# Designing a minibinder against EsaC

The target is the protein EsaC from Macrococcus, possibly just one domain of it. Its binding site is a long helical surface where hydrophobic side chains lie among charged ones.

Target sequence: MFHEIEQFVKSKFEDVEKHAAEIAAEIRTRSEYARKAIAYANLVAKLESELNIIKTSTERIKNASSISRVDSVSIQHDAPNVLYIEKRDLLMQKLDALYQDANSAKQSVERALETARNKEIEYRNKVFS

The binder has 80 residues, forming two helices joined by a loop.

Starting sequence: MSEEDEDREEFEEWKKGLIKELKKFIKAAIKLAKVLEILQEAIEDPPGGDPPTKEEIKKLIKKLLSDAKELAKEINSFEN

Modelled complex:
């Protein structure tokens, strides 16, 4: 009689401990996904900030280099003026290449955030179904 | 001071200002590459190979730093 009751109580306690461990593991997994989603949101915000700075700086540089400085250089000599224009145009090419890289990076980070959010929703739905 | 001297000083000030802004732009691009390095460490390759993958981010970082280096070379040439 007492041995049968003791074994039953031990079995139920072990079931509770197993269930508690499974719940803790699930909470830990959900916490990791939430933590990653927050980290991605922070990365997107940082990326958008850096891209906005690059975009603004590019516009100021392009405007300043293209219009008023040609007249200033022409006072020197024709040969220096041609060399300056060639160097300026090459600078603008390299600037544009770097800007396009930054824009591609922004798009990649945005997609990474969307993927992480979709995965979190998928797993959340599975838990509750 | 002659008009030629004044024009030359204006050009040098404009040139100095442009170079300063270009160097700030490069610094911002390097910070962007560091943000991408953090993403590359955090990202898990999705099932089915959906972008962005770790390899795609790695290629973007390399391209960003390479183009920043090329711009820096052209700035040095333009400055001198």
């Amino acid at each position: 009689m007492f041995h049968e009751i003791e074994q039953f109580v031990k079995s139920k306690f072990e079931d509770v401990e197993k269930h508690a461990a499974e719940i803790a593991a699930e909470i830990r997994t959900r916490s990791e996904y939430a933590r990653k989603a927050i980290a991605y949101a922070n990365l997107v915000a940082k990326l958008e900030s850096e891209l906005n700075i690059i975009k603004t700086s590019t516009e100021r540089i392009k405007n300043a280099s293209s219009i008023s400085r040609v007249d200033s250089v022409s006072i020197q000599h024709d040969a220096p003026n041609v060399l300056y224009i060639e160097k300026r145009d090459l600078l603008m090419q390299k600037l544009d290449a770097l800007y396009q890289d930054a824009n591609s990076a922004k798009q990649s980070v945005e997609r990474a955030l969307e993927t992480a959010r979709n995965k979190e929703i998928e797993y959340r739905n599975k838990v509750f179904s | 001071m002659s008009e030629e001297d004044e024009d030359r000083e204006e050009f040098e000030e404009w040139k100095k200002g442009l170079i300063k802004e270009l160097k700030k732009f490069i610094k911002a691009a390097i910070k962007l590459a560091k943000v991408l390095e953090i993403l590359q460490e955090a990202i898990e390759d999705p099932p089915g190979g959906d972008p962005p993958t770790k390899e795609e981010i790695k290629k973007l970082i390399k391209k960003l730093l390479s183009d920043a280096k090329e711009l820096a070379k052209e700035i040095n040439s333009f400055e001198n």

All structures and outcomes here are computed, and none has been checked by experiment. Each variant is made from, and compared with, the best design so far, called the template. Mutations always refer to the binder.

## The middle of the helices

Problem: Binder Asp67, in helix 2, rests against target Leu98, near the like charge of target Asp101. What does D67Q do?

Solution: Predicted binding is greatly reduced, and no reliable complex emerges. Removing the apparent repulsion does not help, and there are no contacts to show why.

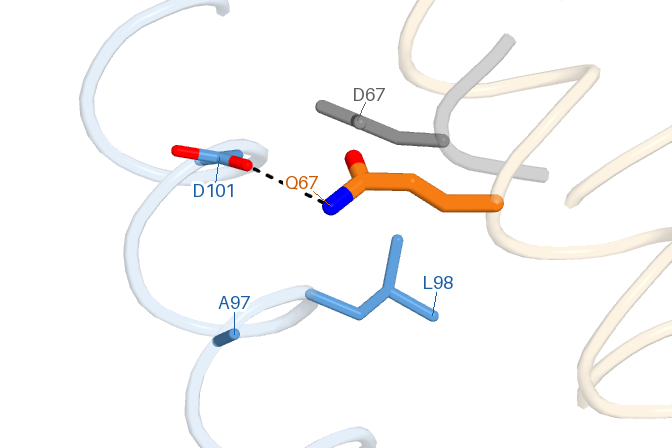
D67Q beside target Ala97, Leu98 and Asp101, with the old side chain gray, the new one orange and target residues blue. In every panel, a dashed line is a polar contact in that particular model; some don't hold up in repeat predictions, and the text doesn't count them.

Problem: Binder Leu60 touches target Ser104, Lys63 forms a salt bridge with target Asp101, and Asp67 meets target Leu98. How does L60H+K63Y+D67F fare?

Solution: It is predicted to be very harmful, leaving the binder's placement uncertain. Three rings on one helix face may be too bulky, though no mutation can be singled out.

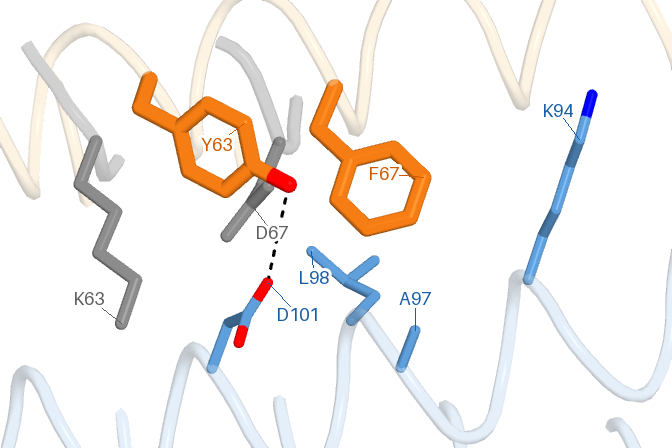
D67F and K63Y near target Lys94, Ala97, Leu98 and Asp101.

Problem: In helix 1, binder Phe25 sits among target Ile54, Ser57, Leu95, Leu98 and Tyr99. Binder Lys31 touches target Glu50, and Asp67 target Leu98. What follows from F25W+K31N+D67E?

Solution: Computed binding drops sharply. The tryptophan hydrogen-bonds to target Thr58 but leaves both leucines and the tyrosine, the asparagine only grazes Glu50, and the glutamate stays near target Asp101. The larger ring may fit poorly, but it is not tested alone.

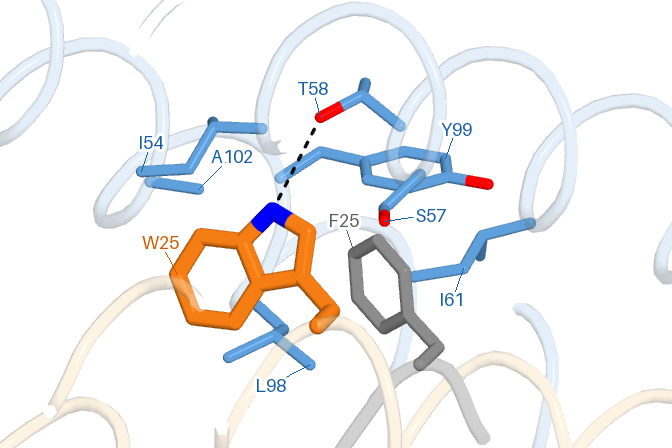
F25W among target Ile54, Thr58, Leu98 and their neighbors.

Problem: Binder Leu60 lies against target Ser104. Does L60I matter?

Solution: Predicted binding is essentially unchanged, and the template keeps leucine. Isoleucine touches target Ala105 instead, suggesting room for a similar hydrophobic shape.

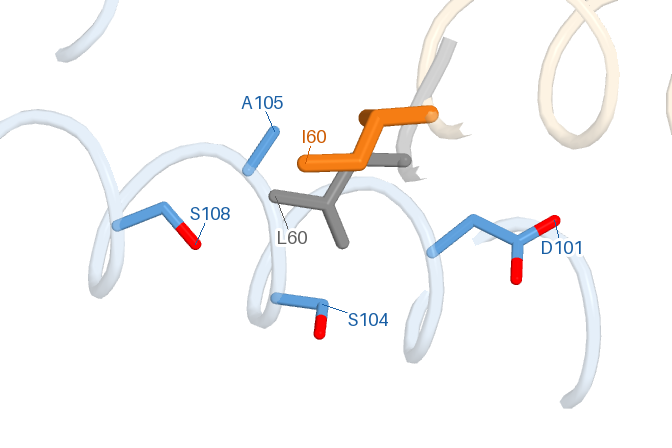
L60I near target Ser104 and Ala105.

## The ends of the helices

Problem: Binder Arg8 has no steady partner, Leu39 touches target Tyr40, Leu43 and Val109, and binder Leu64 meets target Asp101. What does R8Q+L39F+L64P do?

Solution: It is predicted to destabilize the complex severely. The binder shifts, with Phe39 reaching target Leu47, Ala112, Thr115 and Ala116, and a salt bridge to target Arg60 breaks. Proline inside helix 2 is a plausible cause, since it interrupts backbone hydrogen bonding.

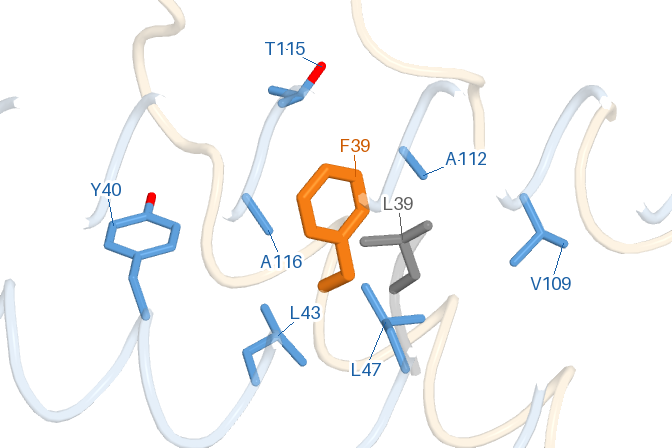
L39F among target Tyr40, Leu43, Leu47 and Ala112.

Problem: Just past helix 2, binder Phe78 contacts target Tyr84 and Leu91. What happens with F78V?

Solution: Computed binding goes far down. Valine keeps Leu91 but loses Tyr84, so the ring's reach probably matters.

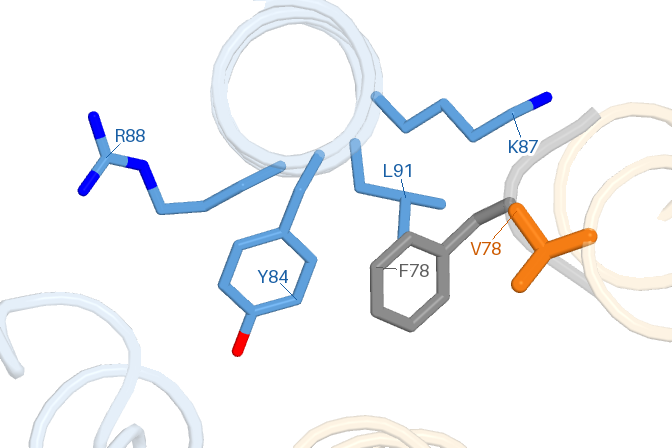
F78V near target Tyr84, Lys87, Arg88 and Leu91.

Problem: Binder Leu36, late in helix 1, touches target Ala105. How does L36F fare?

Solution: The mutation is predicted to be very harmful. No dependable arrangement is found, so crowding by the ring is only a guess.

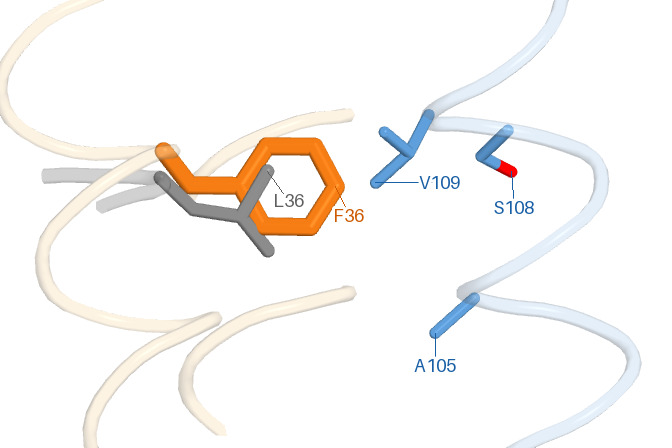
L36F near target Ala105, Ser108 and Val109.

## Hydrophobic and charged positions along the helices

Problem: Binder Leu39 contacts target Tyr40, Leu43 and Val109, while binder Leu64 and Asp67 meet target Asp101 and Leu98 respectively. What about L39V+L64K+D67E?

Solution: Predicted binding is much reduced, with no trustworthy docking. Shortening one leucine and replacing another with a charge may erode the hydrophobic face.

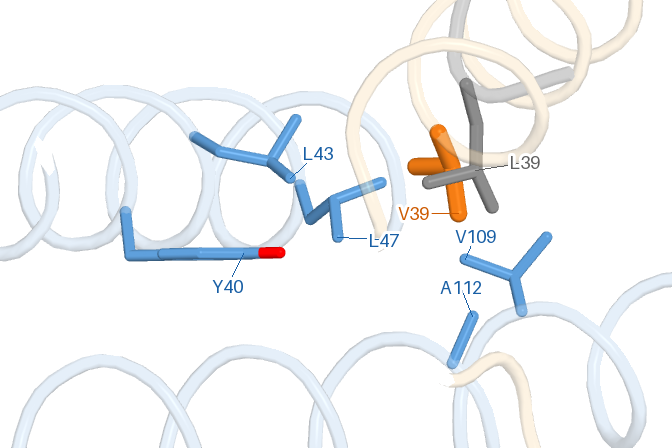
L39V near target Tyr40, Leu43 and Val109.

Problem: Binder Leu22 touches target Ile61 and Leu91. Pro52, in the binder's loop, lies on target Ser108, Arg111 and Ala112, and binder Glu70 meets target Lys94. What does L22R+P52S+E70W do?

Solution: Computed binding falls steeply. The binder moves, and although Trp70 contacts target Leu90 and Lys94, neither the arginine nor the serine finds a lasting partner. Losing two nonpolar contact points likely contributes.

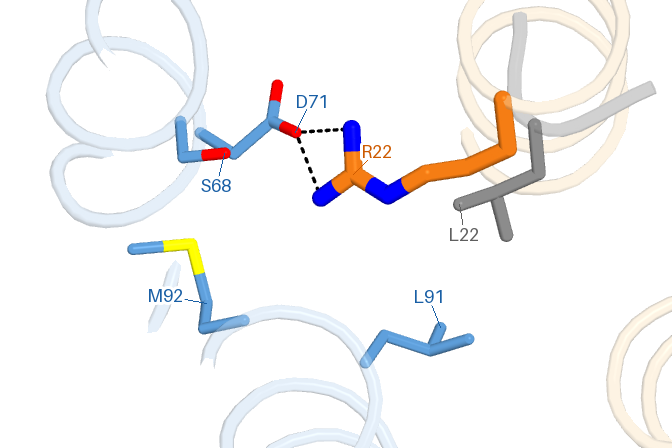
L22R near target Ser68, Asp71, Leu91 and Met92, with the old binder laid onto the new pose.

Problem: Binder Lys31 rests against target Glu50. What is the effect of K31M?

Solution: Predicted binding is reduced. Methionine still touches Glu50, but elsewhere a hydrogen bond to target Ala64 and the salt bridge to target Arg60 disappear. A positive charge may suit this acidic neighbor better.

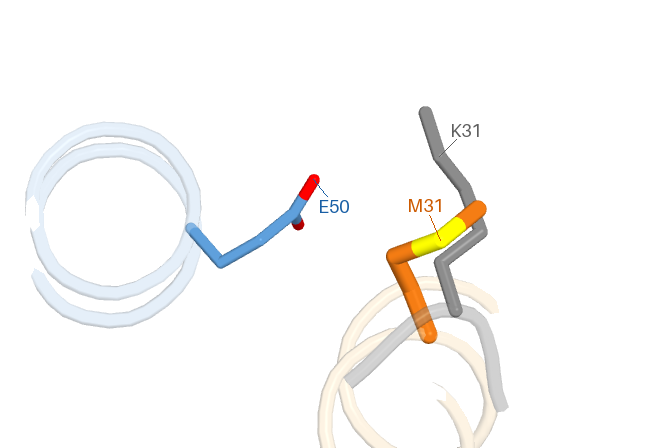
K31M beside target Glu50.

Problem: Binder Lys63 lies against target Asp101 and forms a salt bridge with it. What is the effect of K63M?

Solution: Predicted binding is improved, and this variant becomes the template. Methionine keeps the contact without the bridge, while binder Leu60 gains target Ala105 and binder Asp67 settles against Asp101. Nonpolar packing may be worth more here than the ion pair.

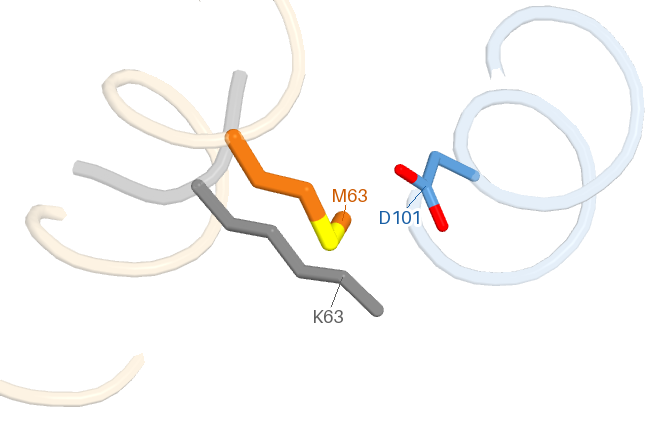
K63M beside target Asp101.

## Helix 1 and the connecting loop

Problem: In this template, binder Trp14 touches target Ile67. How does W14F fare?

Solution: It is predicted to destabilize the complex greatly. Phenylalanine contacts target Leu91 instead. Tryptophan's size may matter, as may its ability to donate a hydrogen bond; in the starting model it bonds to the backbone of target Ala64.

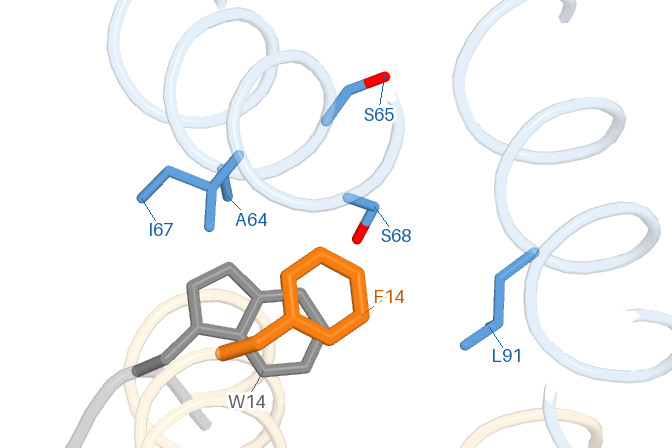
W14F near target Ala64, Ile67 and Leu91.

Problem: Binder Glu21 forms a salt bridge with target Arg60, while binder Glu3 and the loop's Pro46 have no steady partners. What does E3A+E21D+P46D do?

Solution: Computed binding goes up, and all three mutations join the template. Binder Asp21 keeps the bridge and nestles against target Arg60 and Ile61. Binder Asp46 hydrogen-bonds to target Tyr40 and Tyr123, and makes a salt bridge and a backbone hydrogen bond with target Lys119. Binder Ala3 stays unengaged. The newly anchored loop is an attractive explanation, but no variant isolates it.

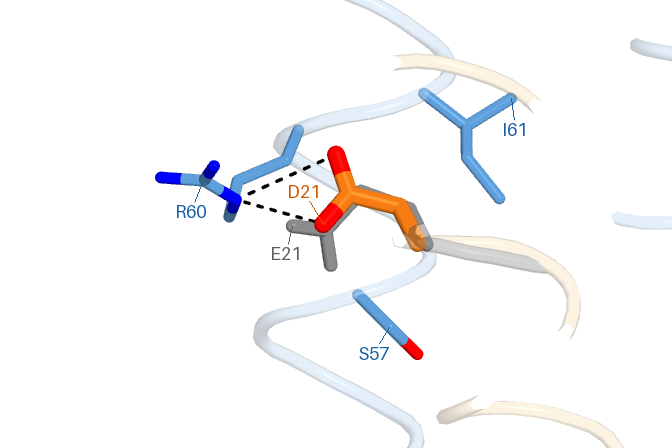
E21D near target Ser57, Arg60 and Ile61.

Problem: Binder Leu39 now touches target Tyr40, Leu43, Ala112 and Ala116. Binder Asp46 holds its polar network, and Pro52 lies on target Ser108, Arg111 and Ala112. What follows from L39V+D46W+P52E?

Solution: The set is predicted to be very harmful, and the binder docks differently. Valine moves to target Leu47 and Glu50, tryptophan keeps a hydrogen bond to Tyr40 but loses target Lys119 and Tyr123, and glutamate finds no stable contact. The loop probably loses its fit.

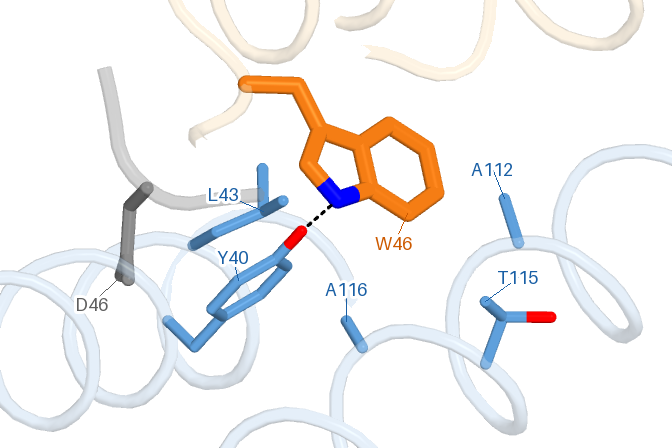
D46W near target Tyr40, Leu43 and Thr115, with the old binder laid onto the new pose.

Problem: Binder Ala29 just brushes target Ile54. Does A29S matter?

Solution: It is predicted to be harmless, but is not kept. Serine brushes Ile54 just as lightly, so either small residue seems to fit.

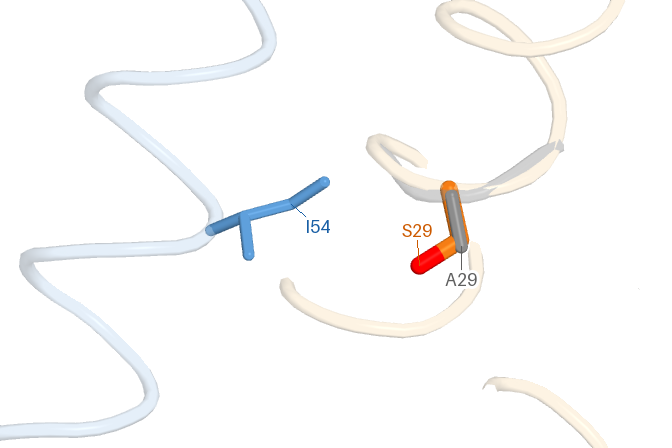
A29S beside target Ile54.

Problem: Binder Leu18 contacts target Ile61 and Ala64. What happens with L18V?

Solution: Computed binding stays about level, and the template stands. Valine keeps only Ile61, while binder Trp14 gains a hydrogen bond to target Ser65, perhaps compensating.

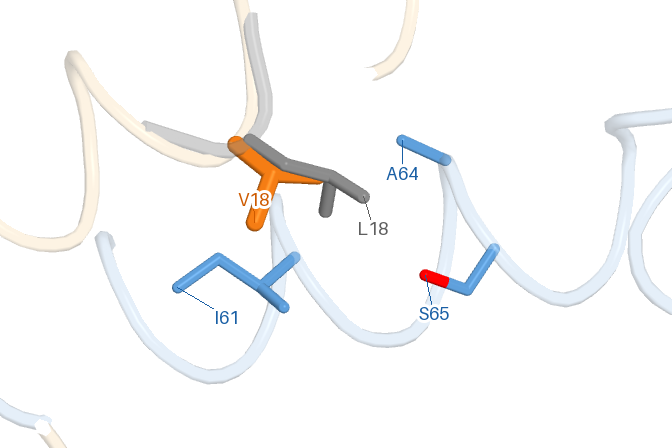
L18V near target Ile61, Ala64 and Ser65.

## The loop and helix 2

Problem: Binder Glu37 has no steady partner, Pro52 lies on target Ser108, Arg111 and Ala112, and binder Leu60 touches target Ala105. How does E37K+P52E+L60I fare?

Solution: Predicted binding is greatly reduced. Isoleucine meets target Ser108, while neither new charged residue engages the target. L60I alone is neutral in an earlier template, and every variant replacing Pro52 fares badly. Losing the proline is therefore a likely cause, though it is never tested alone.

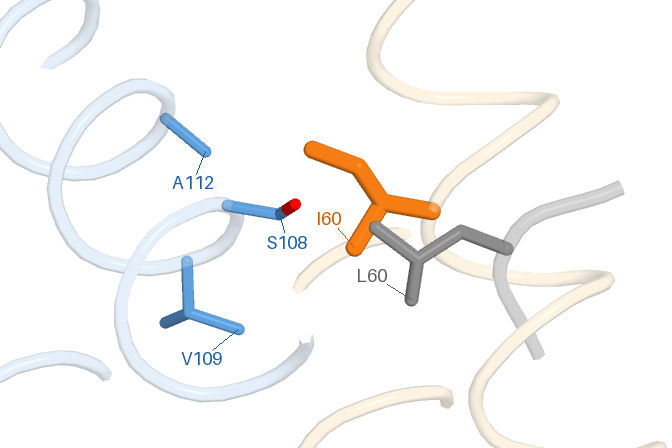
L60I near target Ser108, Val109 and Ala112, with the old binder laid onto the new pose.

Problem: Binder Glu10 and Glu70 form salt bridges with target Arg69 and Lys94 respectively, and binder Asp67 touches target Ala97, Leu98 and Asp101. What does E10W+D67R+E70Y do?

Solution: It is predicted to destabilize the complex strongly. Arginine pairs with Asp101 but leaves Ala97 and Leu98, and both aromatic rings merely skim the target. The new salt bridge apparently cannot repay the lost bridges and packing.

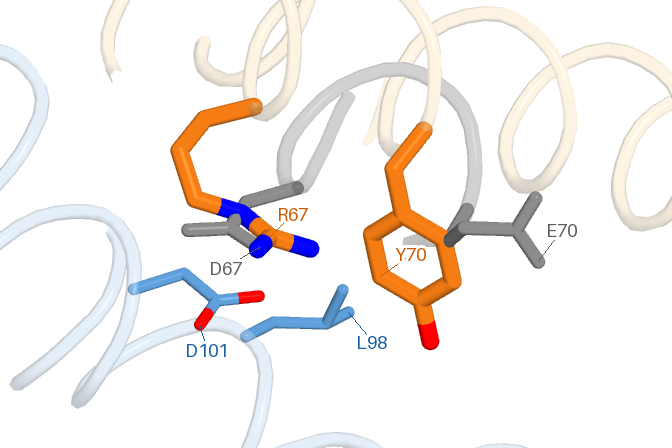
D67R and E70Y near target Leu98 and Asp101, with the old binder laid onto the new pose.

Problem: Binder Asp50, in the loop, makes backbone hydrogen bonds to target Arg111 and Thr115, plus a salt bridge with Arg111. What is the effect of D50S?

Solution: Predicted binding is about unchanged, so the template keeps aspartate. Serine retains the backbone bonds, suggesting that the charge is dispensable.

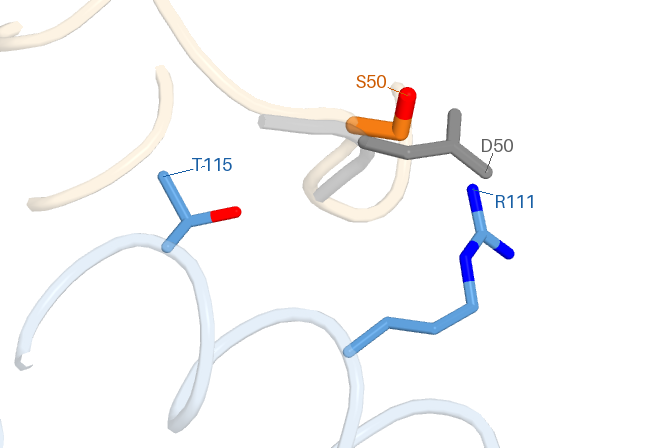
D50S beside target Arg111 and Thr115.

## The whole interface

The best design carries E3A+E21D+P46D+K63M. Its predicted binding is greatly improved over the start, and its interface is modelled with confidence.

Final sequence: MSAEDEDREEFEEWKKGLIKDLKKFIKAAIKLAKVLEILQEAIEDDPGGDPPTKEEIKKLIKMLLSDAKELAKEINSFEN

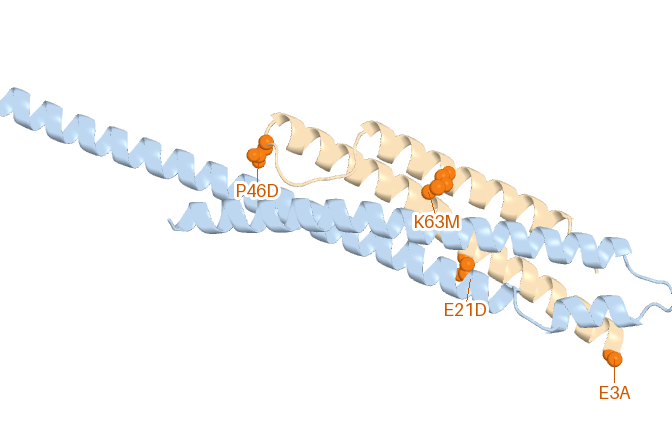
The final complex, with the target pale blue, the binder pale orange and side chains that differ from the start as orange spheres.

The predictions favor a hydrophobic stripe on binder helix 1, including Leu22, Phe25, Leu36 and Leu39, facing target Ile61, Ile54, Leu47 and Leu43. Single mutations support keeping the binder's large aromatics Trp14 and Phe78, along with Leu36, the positive Lys31 and the short, acidic Asp67. Opposite target Asp101, they favor methionine over lysine at binder position 63.

Evidence from combined mutations points to an aspartate at binder position 46 for target Tyr40, Lys119 and Tyr123, a proline at 52, and acidic residues facing target Arg60, Arg69 and Lys94. Binder positions 18, 29, 50 and 60 tolerate modest changes. The predictions argue against shrinking the aromatic anchors and, more tentatively, against adding bulk or charge to the hydrophobic face or placing proline inside helix 2.